Q: The target is an FHA domain-containing protein from Spirosomataceae, possibly a single domain of it: MANFKNALIPCQKCGRSIAVKSRDYENGAIQCTHLGCGQINQLTLPYYDERILEGLPEFGRLVYQADPTRVFPLRLGANVVGHSSTCDVSVERLVHGDKCYISRRHCTIEVIFDKWKGRFRYQLRDGASDINSHHYKSSLNGTLLNGYLLQNGEKIDIGDQGLVGLGGKDFFRLETFRIPPRMLESYLMLKPLEPDETQ

The starting design is a 78-residue minibinder: MSRRKRKRSPAEEREAKRLMRKYERAVKAAIKEAKKKGDKEKLRRLKESKEVYEEEKDNFSAAEMAALLYLLNLAINQ

Predicted starting complex, target first:
């Protein structure tokens, strides 16, 4: 949630002041409660200019725990992870006791820019869409997040340094891409509806 | 912002330091230019960027330093 203070805005119909709280911005509108008015006033939330994403060099990365020199950059949007060359993140066929526990297309990490908070979110889901049929398929041996086995269809946010297990034998640590919020303040498209924020 | 716990290869460390030098030179030049033009808002933003950089410079990856340099260039060209 962005740091809003309570604000007063003029109603678009009657001109009287309306007290606006963070919750009202989340709803996107507020109804004037003055007798005889009832106007629905639309509220504008501040958000970060997504055009800054165009020049960023990467959007996070996975680091193989057994060999941290093996690093796999993520792209904005969906990243299919597995040992197939068709994946967005191909981690090679890693073998333990003559068996590979990683599926060809094992899991999906979606990188989402939260334009309201100015940060990236990383969502993990076991499995991926099949490249030919486009139907979703789970991994053979499962996907773990910090030891928790993901259920079919479940999407879970991964925090920085989250440990993603592919098939119970290979673990990859997420390094999130970090943009300090103080550096992003210049790229807010709209301001809160606080007409006078006194310091 | 949580602190990163990563090790950098010698090559990554060299790249990070190269980008740090570029950032420091560019922000210094940009601050001088903003002062000359009397652009108080740009000067405030550049000083804030420099302050954040000085607080965290040992903790940025090479990619994060590249992003800071990119954002600095956007601020200069606004």

Where do they meet?

A: The site combines nonpolar target residues, including I52, F177, P180, M183 and Y187, with charged ones such as R61, E175, R178 and R182. The binder's helix 3 lies along the nonpolar surface, helix 2 runs past target R182, and helix 1 and the N-terminal loop add salt bridges. All structures and outcomes here are computed predictions, with no assay behind them.

Q: What happens with Y70M/L74F in the binder?

A: Predicted affinity rises sharply, and this variant becomes the baseline. Both positions are in helix 3. Y70 lies against target I52, G55 and L56 and hydrogen-bonds to the backbone there, whereas M70 retains only L56. Position 74 goes from touching target I52 and Y187 to touching D49 and I52. Elsewhere, binder Y23 and S49 reach target Y187, while binder E48 and E51 lose their salt bridges to target R182. The larger ring may cover the surface around I52 better, but this comparison cannot separate the two changes.

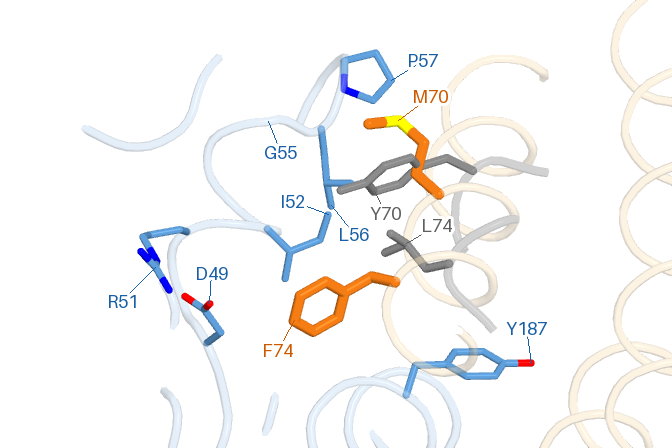
Y70M/L74F near target D49, I52, G55 and L56, with old side chains gray, new ones orange and target residues blue. Dashes in these pictures mark polar contacts in a single prediction; the description keeps to bonds found in a majority of the models.

Q: What about E48D/F74L?

A: Predicted binding is much weaker, and no reliable bound arrangement emerges. Binder E48, in helix 2, has no persistent target contact in the baseline, while F74 rests on target D49 and I52. Losing the ring therefore seems the likelier cause.

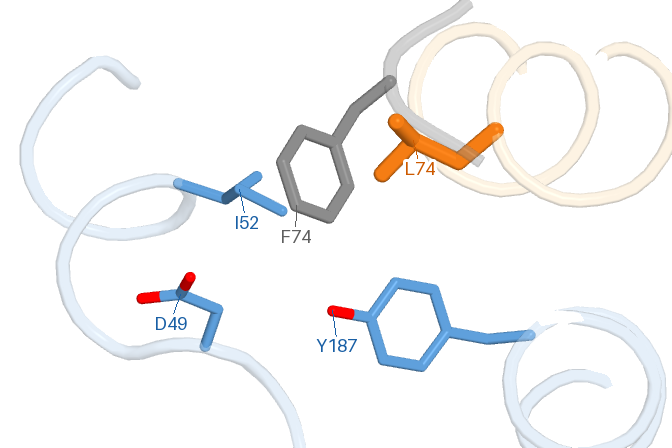
F74L beside target D49, I52 and Y187.

Q: And L68F?

A: The calculation strongly disfavors it. L68, in helix 3, nestles against target I179 and M183, and with phenylalanine the binder's placement becomes uncertain. A rigid ring may be hard to accommodate there, at least with the rest of this baseline unchanged.

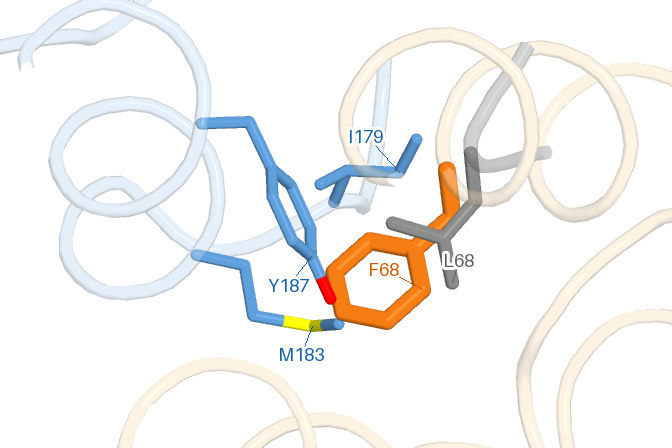
L68F overlaid on the baseline pose, near target I179, M183 and Y187.

Q: What does F74L do by itself?

A: It is expected to reduce affinity greatly, and the complex is again poorly defined. This isolates position 74: with M70 present, leucine cannot replace the ring that meets target D49 and I52. Both side chains are hydrophobic, so size or flatness probably matters.

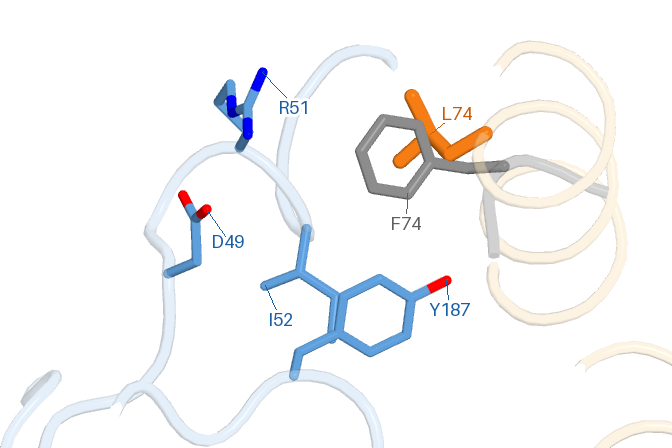
F74L with target D49, R51, I52 and Y187.

Q: How does E48D/L68F fare?

A: This variant is predicted to bind far more weakly. Shortening an acid that has no stable partner does not offset replacing the leucine against target I179 and M183. There is no dependable structure from which to read new contacts.

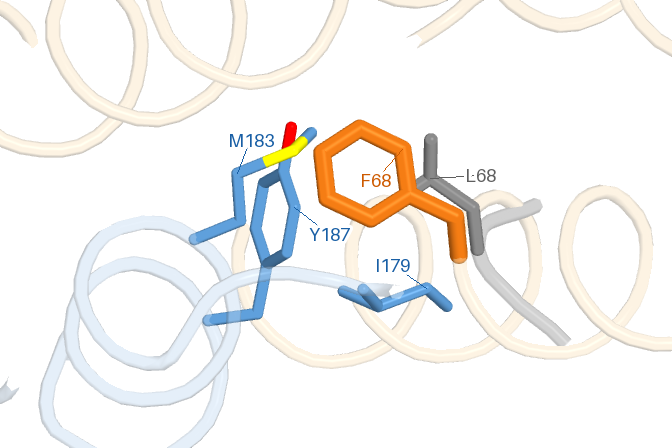
L68F superimposed on the baseline pose, beside target I179, M183 and Y187.

Q: And E48D/L68F/M70Y?

A: Predicted affinity falls steeply. Tyrosine returns in place of the methionine touching target L56, bringing back a hydroxyl that can hydrogen-bond. Alongside D48 and F68, however, it does not yield a settled complex. The baseline remains Y70M/L74F.

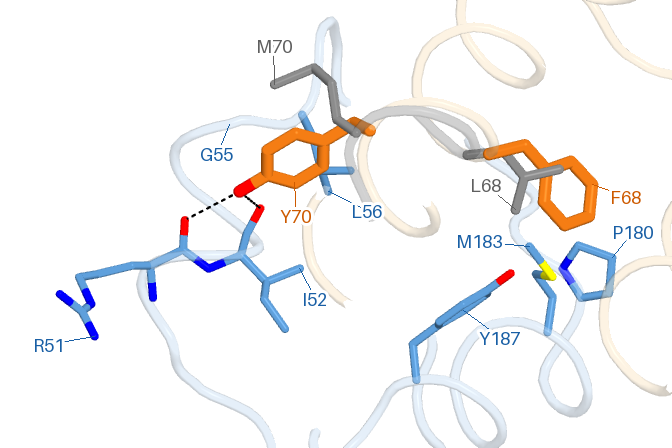
M70Y and L68F among target I52, G55, L56, P180 and M183.

Q: What about R3F, in the binder's N-terminal loop?

A: Predicted binding is far weaker. R3 only grazes target D160 and R178, and the variant cannot be placed with confidence. The change trades a flexible, positive side chain for an aromatic one, but such light contacts do not explain so large a drop.

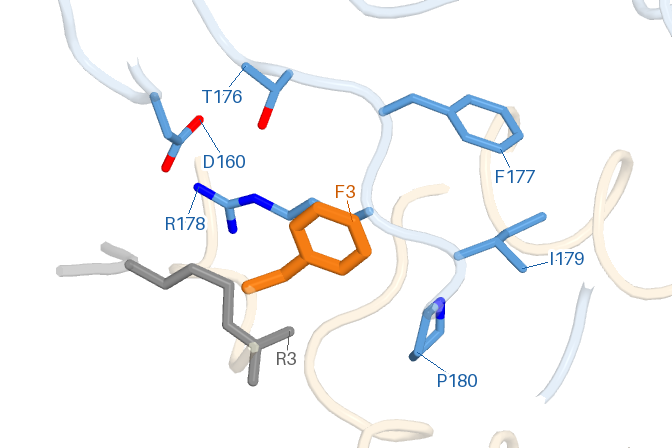
R3F overlaid on the baseline pose, near target D160, R178, I179 and P180.

Q: What comes of N59D/A63G?

A: The pair is heavily disfavored by the calculation, with no clear docking arrangement. N59, at the end of helix 2, brushes target R178, and A63, in helix 3, sits against target E58. Aspartate might seem to suit a nearby arginine, but glycine removes a packing methyl group and tends to loosen helices. Either change could be responsible.

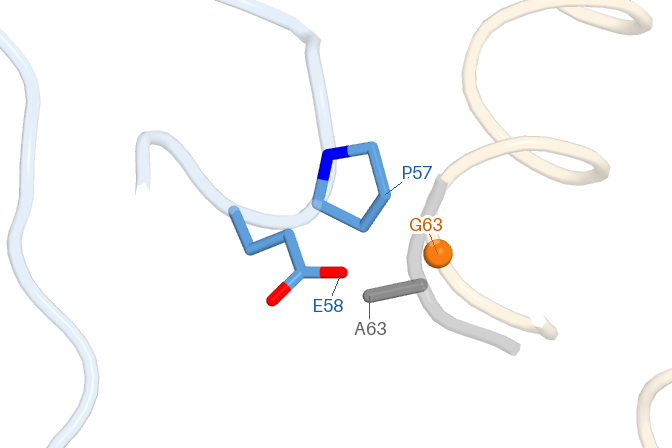
A63G beside target P57 and E58.

Q: And R6I/R45Q/L46F?

A: Together they are expected to reduce affinity substantially. In the baseline, the binder's loop residue R6 forms a salt bridge with target E175, though it also lies near the positive target residues R61 and R178. In helix 2, R45 leans on target M189 and L190, and L46 skims Y187. The variant removes two positive charges and adds bulk at 46. Losing the salt bridge is a plausible cost, but no trustworthy pose is available to show it.

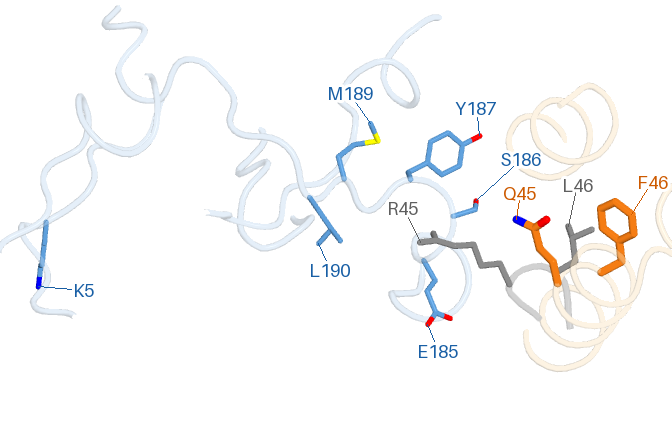
R45Q and L46F near target S186, Y187, M189 and L190.

Q: What does R3F/L68F/M70Y do?

A: It is predicted to bind more tightly and becomes the baseline. The binder shifts on the target. F3 now lies across target R178, I179 and P180, where arginine made only glancing contact. F68 meets target P180 and M183 instead of I179 and M183. Y70 trades methionine's contact with target L56 for I52 and G55, plus a hydrogen bond to the R51 backbone. Binder R6 and R44 gain salt bridges to target D160 and E185, respectively, while binder Y23 leaves target Y187.

R3F and L68F are each disfavored alone, so their effects depend on context. One reading is that the shifted pose lets both rings share target P180, whose own ring is a good partner for aromatic side chains.

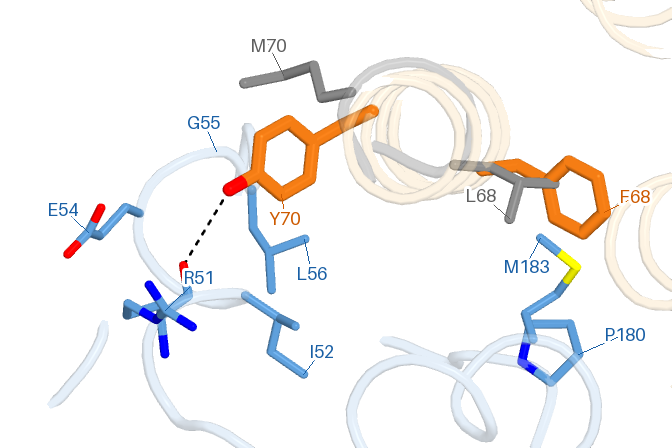
M70Y and L68F with target R51, I52, G55, P180 and M183.

Q: From that baseline, what about E64K?

A: Predicted affinity falls a long way. E64, in helix 3, rests against target F177 and R178, pairs with the R178 charge and hydrogen-bonds to its backbone. Lysine cannot accept that hydrogen bond and would bring like charges together, which probably explains why the binder loses its defined position.

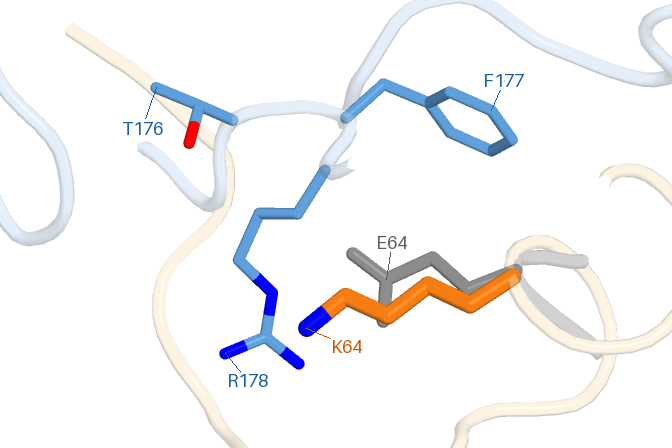
E64K laid onto the baseline pose, beside target T176, F177 and R178.

Q: And A75V?

A: This change is expected to enhance affinity, and it is carried into the baseline. Alanine and valine at this helix 3 position both just brush target S186. Valine adds nonpolar bulk, but the only new interaction is binder E48 approaching the similarly charged target E185, so the contacts do not explain the gain.

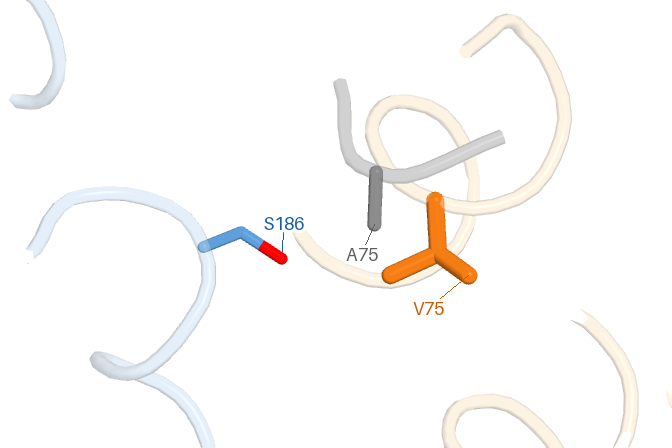
A75V next to target S186.

Q: How does S61N fare?

A: Predicted binding is much weaker, without a well-defined complex. Binder S61, in the loop between helices 2 and 3, makes only faint contact with target R61. That hardly accounts for the result, although serine may help shape the turn into helix 3.

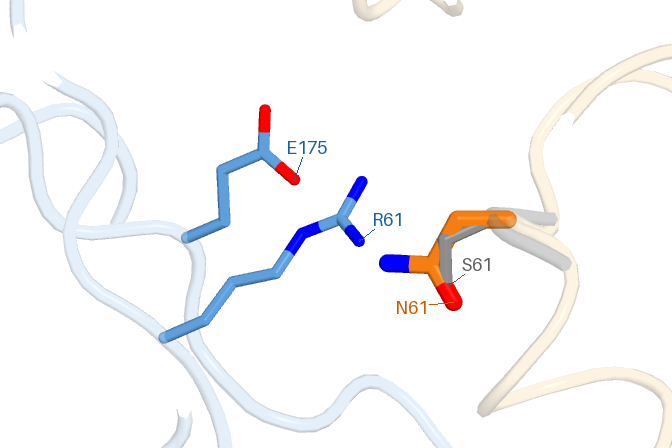
Binder change S61N near target R61 and E175.

Q: What about F3L/E51L/V52H?

A: The calculation disfavors this variant by a wide margin and leaves its placement unresolved. F3 covers target R178 through P180. In helix 2, E51 forms a salt bridge with target R182, and V52 fits against P180, R182 and M183. The changes remove a ring, remove a charge and put a larger, polar group at a packed position. Any of these could contribute.

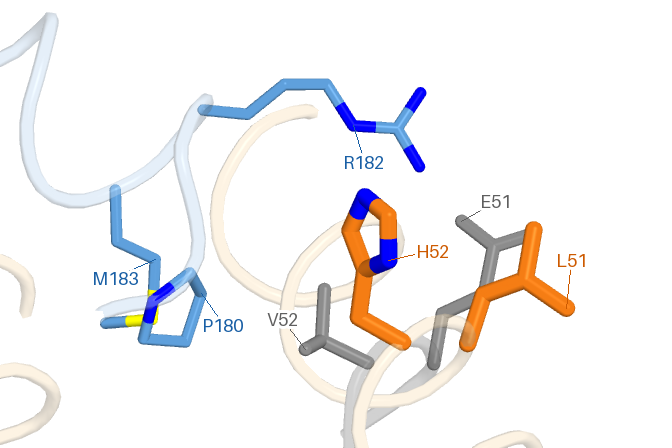
V52H and E51L beside target P180, R182 and M183.

Q: And R6L/E64W/F68I?

A: These are expected to reduce affinity severely, and no convincing pose remains. Binder R6 pairs with target D160 and E175 and hydrogen-bonds to the T176 backbone, while binder E64 holds target R178. Leucine and tryptophan cannot form those salt bridges, and isoleucine removes the ring against target P180 and M183. Nonpolar bulk appears a poor substitute for matched charges, though the individual effects are not separated.

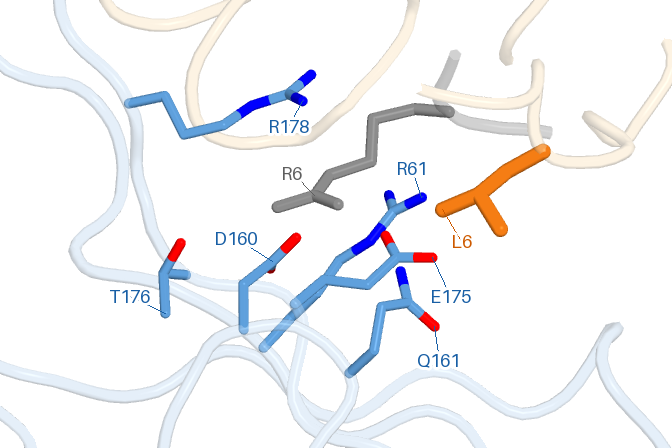
R6L overlaid on the baseline pose, near target D160, E175, T176 and R178.

Q: What happens with R4H/R45H/Y70L?

A: The variant is predicted to bind more weakly, so the baseline stands. In the loop, H4 keeps the backbone hydrogen bond to target R178 but loses arginine's contact with Q161. H45 touches target S186 and L190, giving up packing against E185 and the hydrogen bond to S186. L70 meets target G55 and L56, where tyrosine in this baseline meets only G55. Binder R44 also loses its salt bridge to target E185, and binder F3 leaves target I179. These losses may outweigh the new packing.

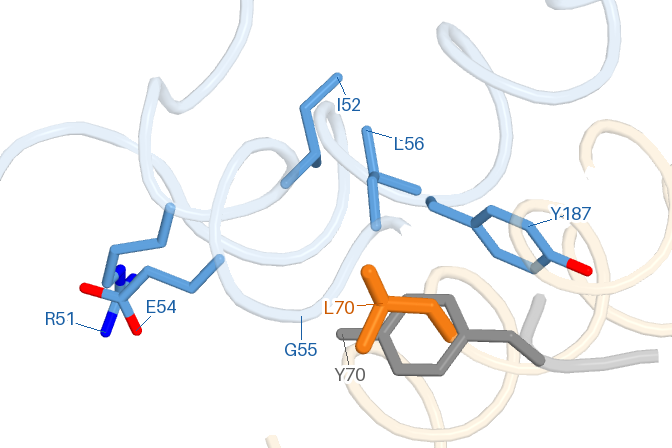
Y70L among target I52, G55 and L56.

Q: Which design comes out best overall?

A: The one carrying R3F/L68F/L74F/A75V relative to the start. Its predicted binding is far stronger, and its interface is modelled with confidence. Its sequence is: MSFRKRKRSPAEEREAKRLMRKYERAVKAAIKEAKKKGDKEKLRRLKESKEVYEEEKDNFSAAEMAAFLYLLNFVINQ

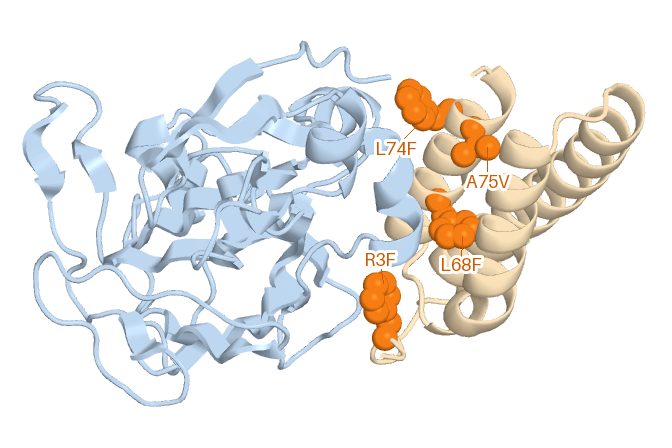
The whole final complex, with the target pale blue, the binder pale orange and side chains that differ from the start as orange spheres.

Q: What does this target want from a binder?

A: The predictions favor a nonpolar center bordered by complementary charges. Binder F3, V52, F60 and F68 gather around target P180, with the rings at 3 and 68 favored only when introduced together with Y70. Along helix 3, A67 meets target F177, and L71 meets I52, M183 and Y187. Phenylalanine is preferred to leucine at binder position 74, which ends up against target S186 and Y187, and valine to alanine at 75.

Around that center, the predictions favor an acid at binder position 64 for target R178. The best model also pairs binder R6 with target D160 and E175, and binder E48, E51 and E55 with target R182, though no variant isolates those pairs.

The calculation argues against reversing the charge at 64, replacing serine with asparagine at 61, and combinations that trade salt bridges for hydrophobic side chains. It also suggests judging aromatic changes in combination, since one that is disfavored alone can belong to a favored set.